Reading the Interface Between a Minibinder and a Marinococcus Lipoprotein

Target, a lipoprotein from Marinococcus (possibly one domain of it): MRMKRLALVPLLGSVLTLSACGGPATEEIEDYDQFMETINADDFTGFAMYIYSPDVDEAKDNVFQAFDETSATLTYTNGWEYDQETKDRANENSGKMDLIHPSDDVVYVENGEVLEEFEVDGDDIQREEYEGELQAFVEKYAE
Starting binder, an 86-residue minibinder: GEIKLTKEEKQLYNKIIEVVVEKRLEELKKKGYDEEALKLIKYSKLREIKRYIYRKKPSNIIEVEEHIDAIFDEVLEKFEKEEENQ

Modelled complex:
């Protein structure tokens, strides 16, 4: 039996996406190359963030809380925790216009194209009104 | 903000931005910045330029070049002020 036919059966619930239906609020991809491959795929649709700065790393739970009440999942990696060789590669990639590299931004991507960005500031995200603004951004695209 | 650049426009901007930025980095090198400082400036300013393009959606490449020049003029101004304070 070919698995391709079995994979088509899950599409009977086409109004639901796997990541949107009961998925976790966040999904960490710890490997940088895997993270970049995932979010830069031509068919990637969803929310992504590369945690770049230490103050966003310290405040990352406030970013995650904005997703907790939604059906959306944030695909993220913690770039602050990478070794220096990986940080150097990420820094080089972060300025390339043809790569999705959301350094301290939460971005919404639809079929490989960034539609909108929300800039995360580590001090501001700890305030309820700013976290609420991020949640509104998430809800705008979460369906 | 909302992003409207096509894939082809992104690739064109990459090429032009790299050329203009490398020209400005050579200027800073002649002013005495070492390679490690130039690398840090390069990556930081490339990120800033990318965000500018995505958020402000400049109408043409001349606006992009003017913005890059303004960014690097500020770097040079800060360097000159630090020399005056020493």
């Amino acid at each position: 039996m070919r698995m391709k036919r079995l994979a088509l059966v899950p599409l009977l619930g086409s109004v639901l996406t796997l990541s949107a239906c009961g998925g976790p609020a966040t999904e960490e991809i710890e490997d940088y190359d895997q993270f970049m491959e995932t979010i830069n795929a031509d068919d990637f649709t969803g929310f992504a963030m590369y945690i770049y700065s230490p103050d966003v790393d310290e405040a990352k739970d406030n970013v995650f809380q904005a997703f907790d009440e939604t059906s959306a999942t944030l695909t993220y990696t913690n770039g602050w925790e990478y070794d220096q060789e990986t940080k150097d590669r990420a820094n080089e990639n972060s300025g390339k216009m043809d790569l999705i590299h959301p350094s301290d931004d939460v971005v919404y991507v639809e079929n490989g194209e960034v539609l909108e960005e929300f800039e995360v500031d580590g001090d501001d995200i700890q305030r309820e009104e700013y976290e609420g603004e991020l949640q509104a951004f998430v809800e705008k695209y979460a369906e | 903000g909302e992003i409207k650049l096509t894939k082809e426009e992104k690739q064109l901007y990459n090429k032009i931005i790299e050329v203009v930025v490398e020209k400005r980095l050579e200027e800073l090198k002649k002013k005495g910045y070492d390679e490690e400082a130039l690398k840090l400036i390069k990556y930081s300013k490339l990120r800033e330029i990318k965000r500018y393009i995505y958020r402000k959606k400049p109408s043409n490449i001349i606006e992009v070049e003017e913005h890059i020049d303004a960014i690097f003029d500020e770097v040079l101004e800060k360097f000159e002020k630090e020399e005056e304070n020493q």

The site on the target combines a helical stretch (Asp88, Asn91, Glu92, Ser94, Gly95), a loop running from Lys96 through Asp105, and a strand with Leu115, Glu116 and Glu117. Acidic residues are plentiful, and Met97 offers a greasy surface. The starting binder covers the site mainly with two helices. Its Lys10 and Asn14 (helix 1) and Ile53 and Tyr54 (helix 2) meet target Met97, Tyr43 packs on Asn91 and Glu92, and Arg51 and Arg55 form salt bridges with target acids. All structures and binding outcomes here are computed from predicted interfaces; none has been measured.

The first mutant carries the changes Ile3Leu (N-terminal loop), Lys50Gln and Tyr54Leu (both helix 2). Does it improve on the start?
Result: It comes out behind in the prediction, so the start remains the best design so far. Lys50 had hydrogen-bonded to the backbone of target Ser94, Lys96 and Leu99, and Tyr54 to that of Met97; the mutant has no reliable modelled pose. Gln is shorter than Lys and uncharged, which may weaken the hold at position 50, but the changes are not separated.

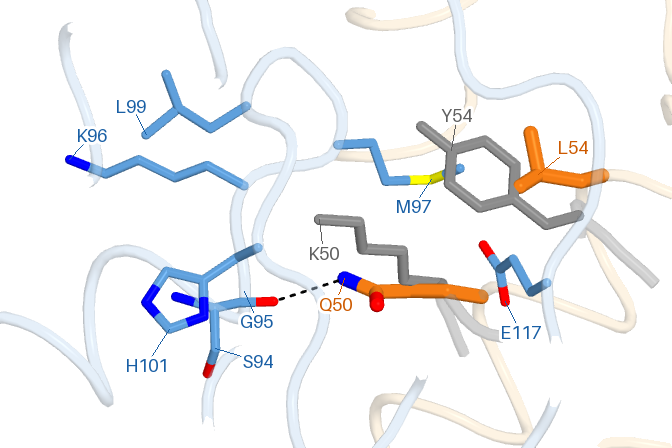
Close-up of Lys50Gln and Tyr54Leu near target Ser94, Lys96, Met97 and Leu99, with the old side chains gray, the new ones orange and the target's residues blue. Dashes in these pictures mark polar contacts in a single prediction; the text goes by what most predictions agree on, which may be fewer bonds.

What happens with Asn14Leu in helix 1 plus Arg47Ser and Arg51Tyr in helix 2?
Result: The set is predicted to be strongly damaging, and the start is kept. Arg51 had paired with target Asp105 and Glu119, while Asn14 had hydrogen-bonded to Asp98 and the Met97 backbone. No dependable placement replaces these. Losing a positive charge opposite acids is a likely contributor, though not a proven one.

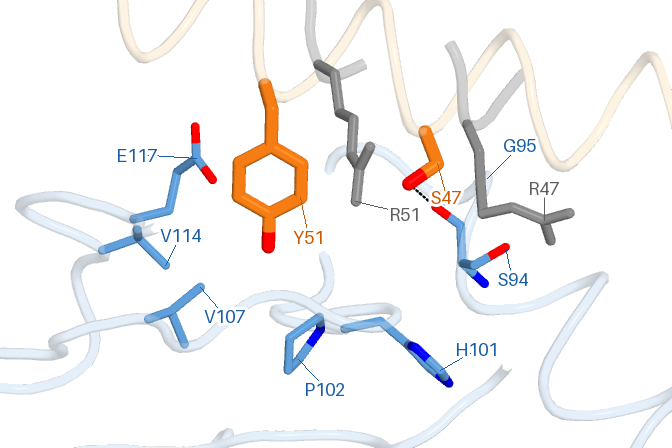
Close-up of Arg51Tyr and Arg47Ser, with target Ser94, His101 and Glu117 among the residues drawn.

Now a single change in helix 2, Tyr43His. Is it tolerated?
Result: No; it is predicted to be very harmful, and the start stays. Tyr43 had packed on target Asn91 and Glu92, and the mutant's pose cannot be trusted. Because the change is alone, the loss belongs to it. His has a smaller, more polar ring, which probably covers this patch less well.

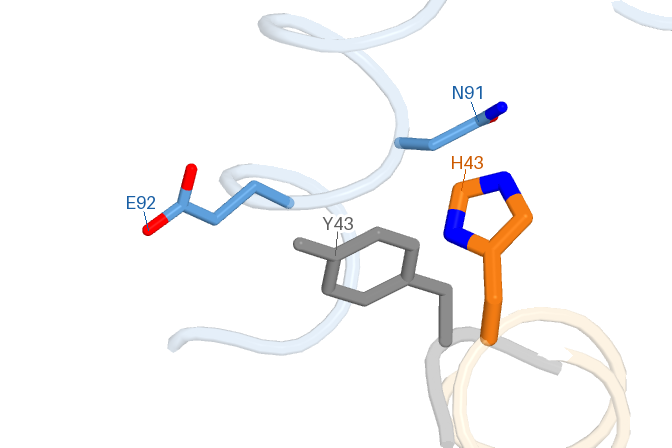
Close-up of Tyr43His near target Asn91 and Glu92, with the variant laid onto the earlier design's pose.

Another single change, Asn14Gln, lengthens a side chain in helix 1. How does it fare?
Result: It comes out ahead in the prediction and becomes the best design so far. Gln14 keeps the hydrogen bond to the Met97 backbone and the packing on Met97, but gives up the one to Asp98. Binder Tyr13 now packs on Met97 too. The longer side chain, still polar, may simply suit this spot better.

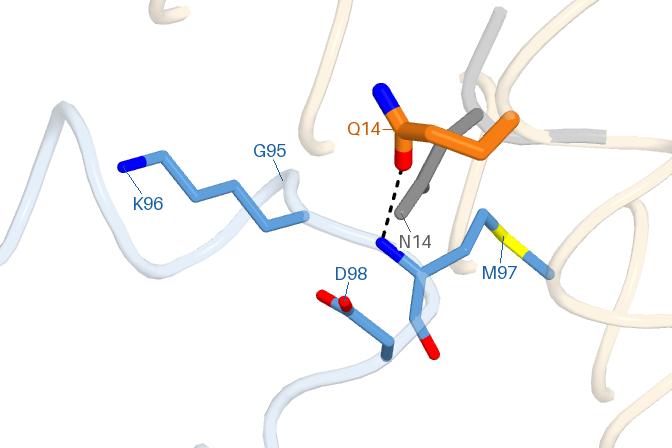
Close-up of Asn14Gln near target Gly95, Lys96, Met97 and Asp98.

The next mutant combines Gly1Ala and Ile3Leu in the first loop, Tyr13Phe in helix 1 and Tyr54Arg in helix 2. Does it help?
Result: It falls far behind in the prediction, and the Gln14 design is kept. Arg54 gains a salt bridge with target Glu117 and packs on Val114, yet the pose shifts and the Met97 contacts of Tyr13, Ile17 and Tyr54 all vanish. Positions 1 and 3 had no steady contact to lose. The contacts do not show which change matters most.

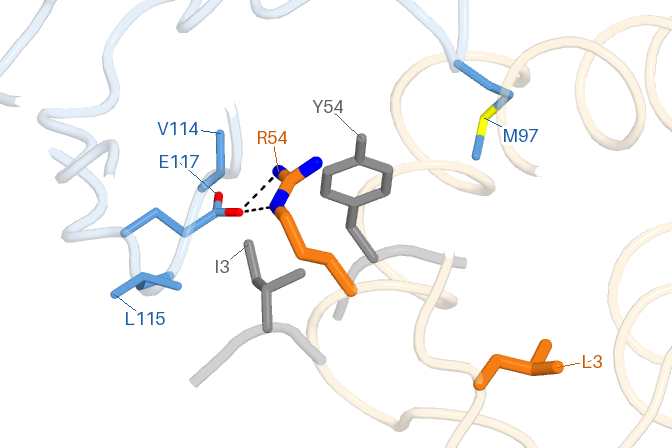
Close-up of Tyr54Arg and Ile3Leu near target Met97, Val114, Leu115 and Glu117.

What of Ile17Leu in helix 1 with Arg47Ser, Tyr54His and Arg55Lys in helix 2?
Result: Together they are predicted to be severely damaging, so nothing is carried forward. Arg47 had hydrogen-bonded to target Ser94, Arg55 had bridged Asp105, Glu117 and Glu119, and Ile17 and Tyr54 had packed on Met97. The modelled pose is now unreliable. Ser47 is probably too short to replace Arg, but the set does not isolate it.

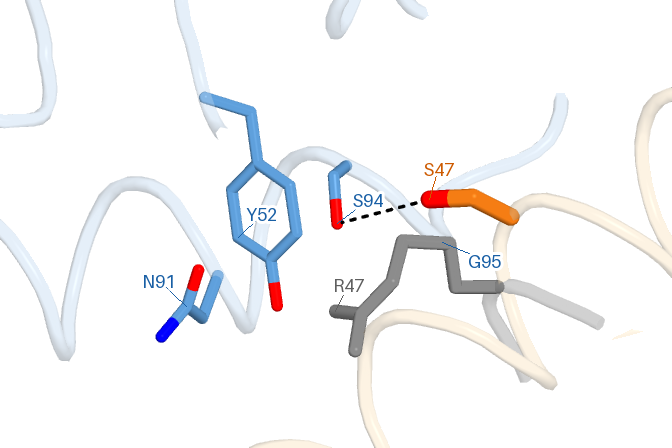
Close-up of Arg47Ser near target Tyr52, Asn91, Ser94 and Gly95.

Consider Glu2Ile and Leu5Gly in the first loop with Lys10Arg in helix 1. Does keeping the positive charge at position 10 suffice?
Result: Not in this company; the mutant comes out far behind in the prediction, and the best design so far stands. Lys10 had packed on target Met97 and bridged Glu113, whereas Arg10 makes only marginal contact with Glu113. Tyr13 and Tyr54 also leave Met97. New contacts appear from Leu46 to Gly95, Arg47 to Asn91 and Tyr54 to Glu117. Charge alone seems not to preserve Lys10's role, though the other changes may share the blame.

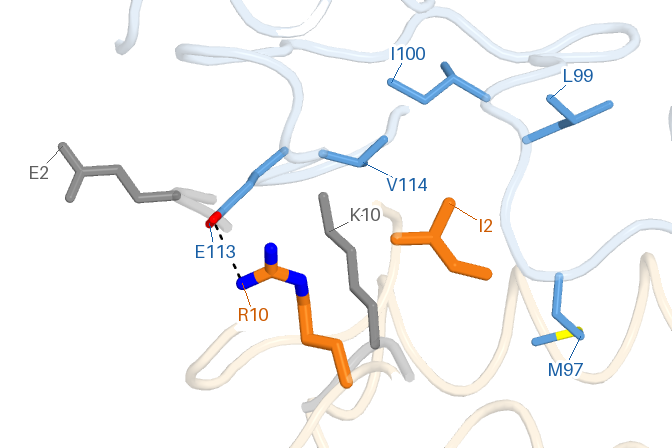
Close-up of Lys10Arg and Glu2Ile near target Met97, Glu113 and Val114, with the old binder laid onto the new pose.

Next come Ile3Val in the loop, Gln14Val in helix 1, and Lys50Val and Arg55Thr in helix 2. Are these harmless?
Result: Far from it; they are predicted to be highly harmful as a set, and the design is unchanged. Gln14 and Lys50 had hydrogen-bonded to target backbone, and Arg55 had bridged three acids. No credible pose remains. Val side chains cannot hydrogen-bond and Thr carries no charge, a plausible reason for the drop.

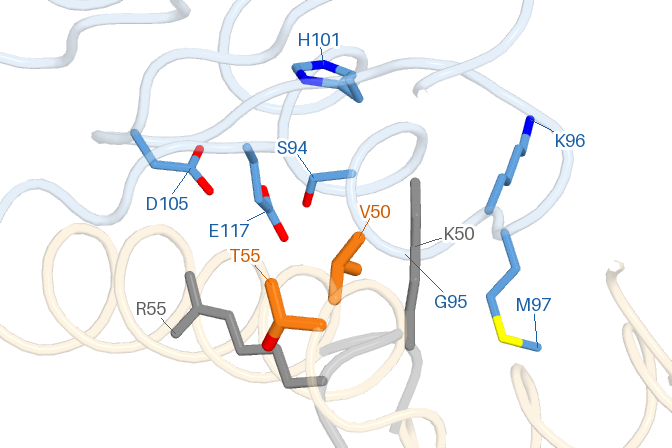
Close-up of Lys50Val and Arg55Thr, with target Ser94, Lys96, Met97, Asp105 and Glu117 among the residues drawn.

This mutant joins Ile17Phe (helix 1), Tyr43His and Tyr52Phe (helix 2) and Glu80Lys (helix 3). What is the outcome?
Result: It is predicted to be very damaging, and the Gln14 design remains. Ile17 had packed on target Met97 and Tyr43 on Asn91 and Glu92; positions 52 and 80 had no steady contact. The binder's placement is no longer trustworthy. His43 is a likely contributor, since the same change did badly alone.

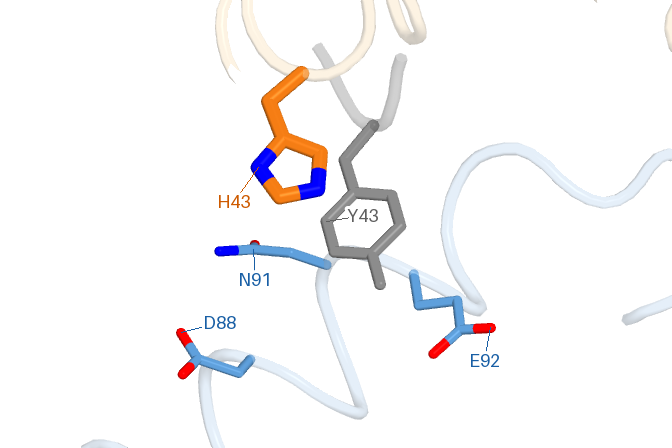
Close-up of Tyr43His near target Asp88, Asn91 and Glu92, with the variant laid onto the earlier design's pose.

How do Glu2Ala and Ile3Val in the loop combine with Lys10Asp in helix 1?
Result: They come out far behind in the prediction, and none is kept. Lys10 had bridged target Glu113 and packed on Met97, while Glu2 only grazed Leu115. The model finds no convincing pose. Asp10 puts a negative charge where a positive one had faced an acid, so repulsion is a reasonable suspicion.

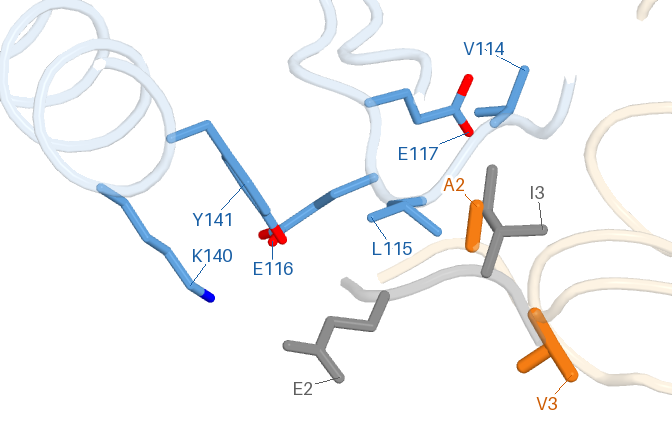
Close-up of Glu2Ala and Ile3Val, with target Val114, Leu115, Glu116 and Glu117 among the residues drawn.

Tyr13Val and Gln14Asn in helix 1 are now paired with Arg47Lys in helix 2. Is the mutant competitive?
Result: No, it is predicted to be much worse, and the best design so far is retained. Tyr13 and Gln14 had both packed on target Met97, and Arg47 had hydrogen-bonded to Ser94. The new pose is too uncertain to compare. Gln14Asn undoes the earlier gain, so it may account for part of the fall.

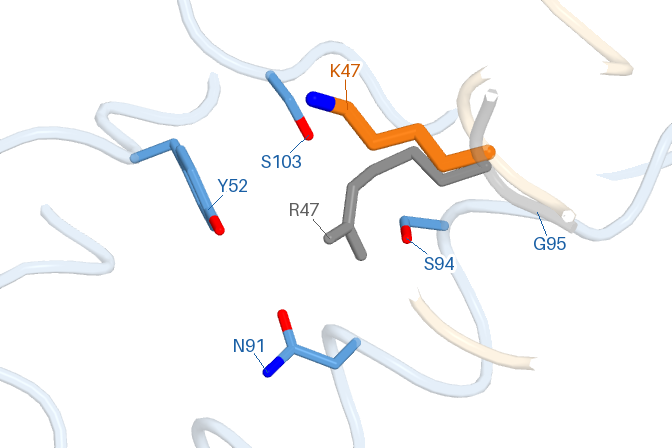
Close-up of Arg47Lys near target Tyr52, Asn91, Ser94 and Ser103, with the variant laid onto the earlier design's pose.

Glu2Asp in the loop joins Arg47Lys and Tyr54Met in helix 2. What does the prediction say?
Result: The mutant comes out behind, plainly but not drastically, and is set aside. Lys47 still packs on target Ser94 but loses the hydrogen bond; Met54 has no steady contact where Tyr54 had held Met97. Gln14 gains packing on Lys96. Lys has fewer hydrogen-bonding groups than Arg, which may matter at position 47.

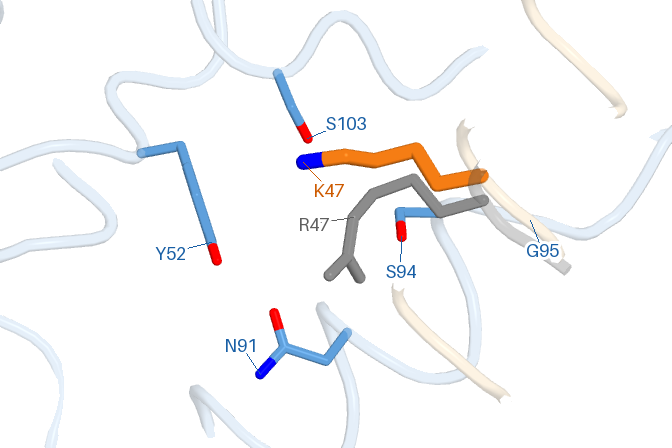
Close-up of Arg47Lys near target Tyr52, Asn91, Ser94, Gly95 and Ser103.

What if the loop takes Gly1Asn and Glu2Ile while helix 2 takes Lys50His and Tyr54Ile?
Result: The combination is predicted to be profoundly harmful, and the design stays as it was. Ile2 gains packing on target Val114, Glu116 and Glu117, and Arg51 gains contacts with Ser103 and Glu119. However, His50 keeps only the hydrogen bond to the Ser94 backbone, losing those to Lys96 and Leu99, and Tyr13 leaves Met97. His is shorter than Lys, a possible reason for its reduced reach.

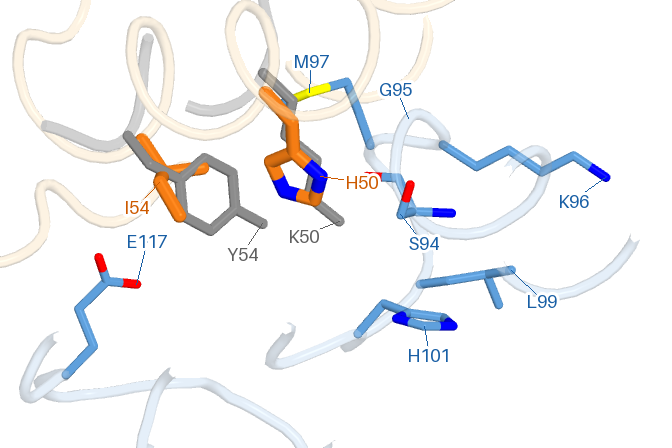
Close-up of Lys50His and Tyr54Ile, with target Ser94, Lys96, Met97 and Leu99 among the residues drawn.

Gln14Val is now tried by itself in helix 1. Can a greasy side chain serve next to Met97?
Result: It comes out behind in the prediction, and Gln14 is kept. Val14 makes no steady contact, and the binder adopts a different pose. Val cannot replace the side-chain hydrogen bond to the Met97 backbone, which probably explains at least some of the loss.

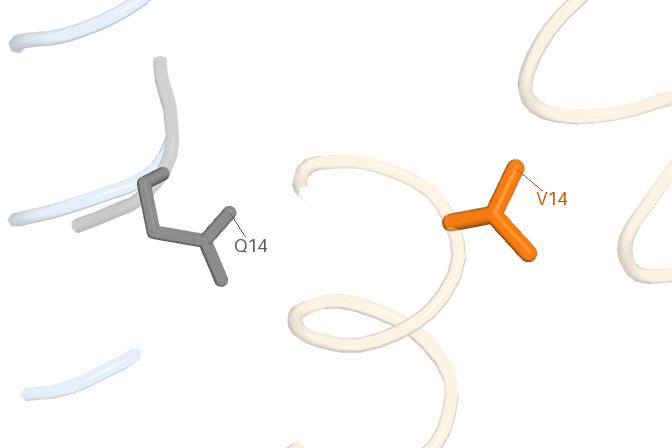
Close-up of Gln14Val, with the old binder laid onto the new pose and no target residue close enough to be drawn.

The next mutant has Glu18Asp in helix 1 with Lys45Leu and Tyr54Gln in helix 2. Is it better or worse?
Result: It is predicted to be advantageous, and all three changes are carried forward. Gln54 gives up target Met97 and packs on Glu117 instead; Ile17 also leaves Met97. Arg47 gains packing on Ser103, Arg51 a hydrogen bond to the Ser103 backbone, and Arg55 packing on Glu119, though Arg55 loses its bridge to Glu117. Positions 18 and 45 touch nothing before or after. These mixed contacts do not settle which change helps.

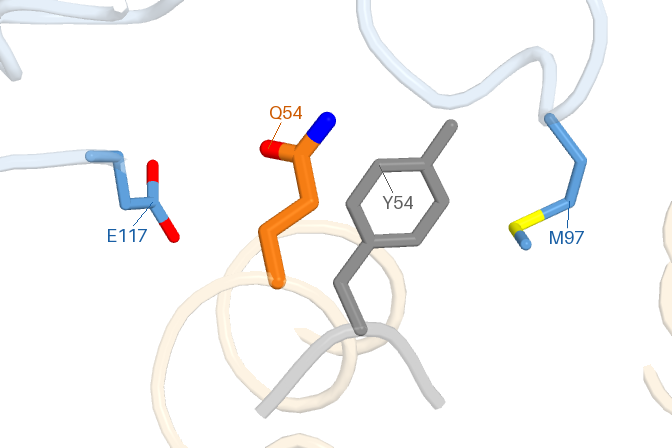
Close-up of Tyr54Gln near target Met97 and Glu117.

Gln14Glu in helix 1 is combined with Arg47Tyr and Arg55His in helix 2. Are they tolerated?
Result: They are predicted to be very damaging, and the best design so far holds. Arg47 had hydrogen-bonded to target Tyr52 and packed on Ser94 and Ser103, and Arg55 had bridged Asp105 and Glu119. No sound pose survives. Two Arg side chains are gone and an acid is added near an acidic site, a mismatch that could explain the result.

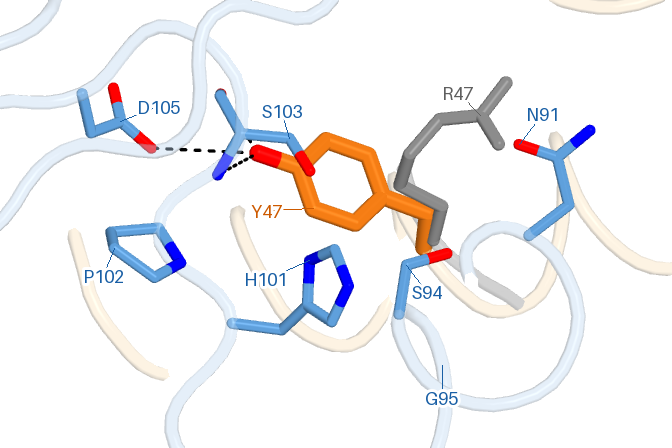
Close-up of Arg47Tyr, with target Ser94, Gly95, Ser103 and Asp105 among the residues drawn.

Here Tyr13Phe in helix 1 accompanies Arg47Lys and Arg55Leu in helix 2. What follows?
Result: The mutant lands far behind in the prediction and is not kept. Leu55 has no steady contact in place of the bridges to target Asp105 and Glu119, and Lys47 only skims Ser94, Gly95 and Ser103. The pose shifts; Arg51 gains a bridge to Glu117 but loses the Ser103 backbone. Position 13 had no steady contact either way. Leu's missing charge is a likely, though unisolated, factor.

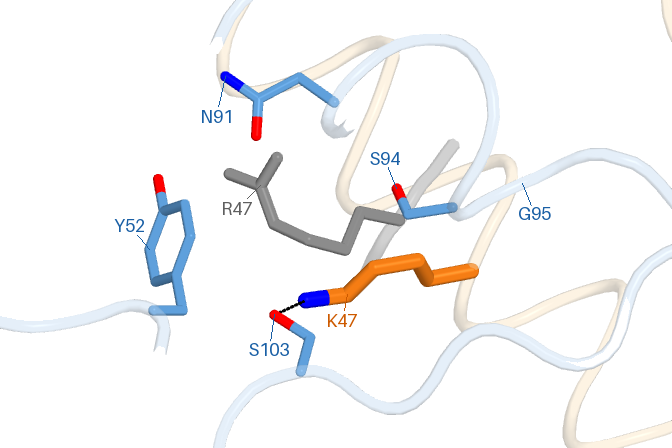
Close-up of Arg47Lys near target Tyr52, Asn91, Ser94, Gly95 and Ser103.

Tyr43Trp and Tyr52Phe in helix 2 are joined by Glu65Leu and Asp73Glu in helix 3. How does this mutant compare?
Result: It comes out ahead in the prediction, and all four changes are carried forward. Trp43 keeps the packing on target Asn91 and Glu92 and adds Asp88; the other three positions make no steady contact. Lys57 gains a salt bridge with Glu117, while Lys50 loses the Ser94 backbone and Glu2 now sits near the like-charged Glu116. Trp's larger aromatic surface may help, but the set does not isolate it.

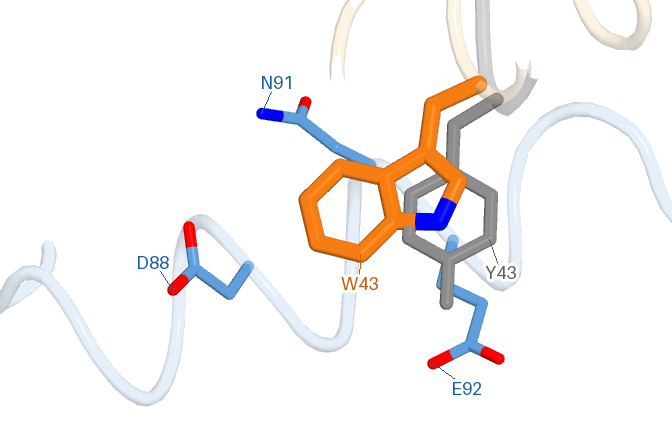
Close-up of Tyr43Trp near target Asp88, Asn91 and Glu92.

Finally, Lys10Ile and Gln14Tyr in helix 1 are tried with Lys57Thr in a loop. Do they add anything?
Result: They are predicted to be seriously harmful, and the previous design stands. Ile10 and Tyr14 still pack on target Met97, but Tyr14 loses the hydrogen bond to its backbone, Thr57 loses the bridge to Glu117, and Tyr13 leaves Met97. Lys50 regains the Ser94 backbone. Packing alone seems not to make up for the lost polar contacts.

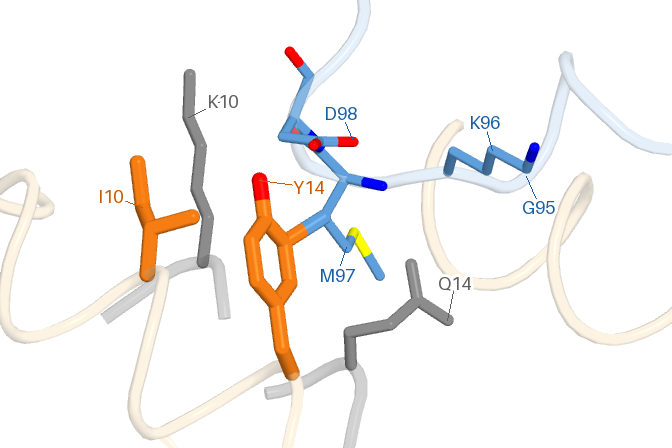
Close-up of Gln14Tyr and Lys10Ile near target Gly95, Lys96, Met97 and Asp98.

The overall best is therefore the mutant that added Trp43, built on the Gln14 and Gln54 designs. It is predicted to be far better than the start, with a confident modelled interface.
Final binder: GEIKLTKEEKQLYQKIIDVVVEKRLEELKKKGYDEEALKLIKWSLLREIKRFIQRKKPSNIIEVLEHIDAIFEEVLEKFEKEEENQ

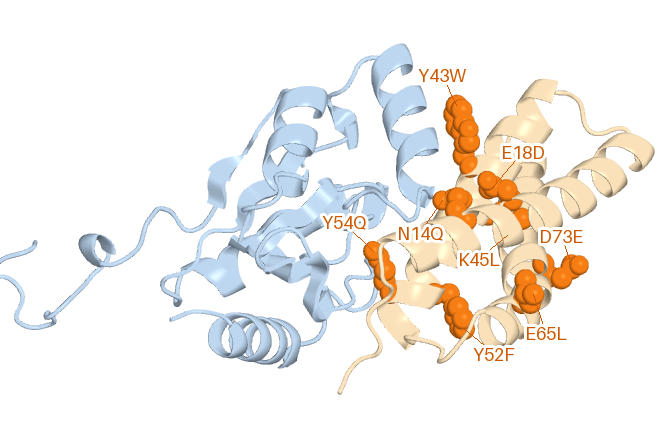
The whole final complex, with the target pale blue, the binder pale orange and the side chains that differ from the start shown as orange spheres.

What does this target want from a binder? The predictions favor a large aromatic at position 43 against Asp88, Asn91 and Glu92: Trp is in the best design, and His fails even alone. Position 14 favors Gln, long enough to pack on Met97 and able to hydrogen-bond to its backbone; Asn is second best, and Val alone is worse. Around them, Lys10, Tyr13 and Ile53 also pack on Met97, though Ile53 was never varied.

Facing the acids, the predictions favor keeping Arg51 and Arg55 for Asp105, Glu119 and Asp121, and Lys57 for Glu117. Arg47 serves Tyr52, Ser94 and Ser103, and Lys50 reaches the backbone of Lys96 and Leu99. Every replacement tried at these positions sits in a losing mutant, but always alongside other changes, so the individual blame is uncertain. Position 54 is the least clear: Gln came with a gain, while Leu, Arg, His, Met and Ile came with losses, and the contacts do not explain why. On present evidence, avoid His at 43 and Val at 14, be wary of removing positive charge opposite the acids, and treat Glu2 beside Glu116 as a possible weak point.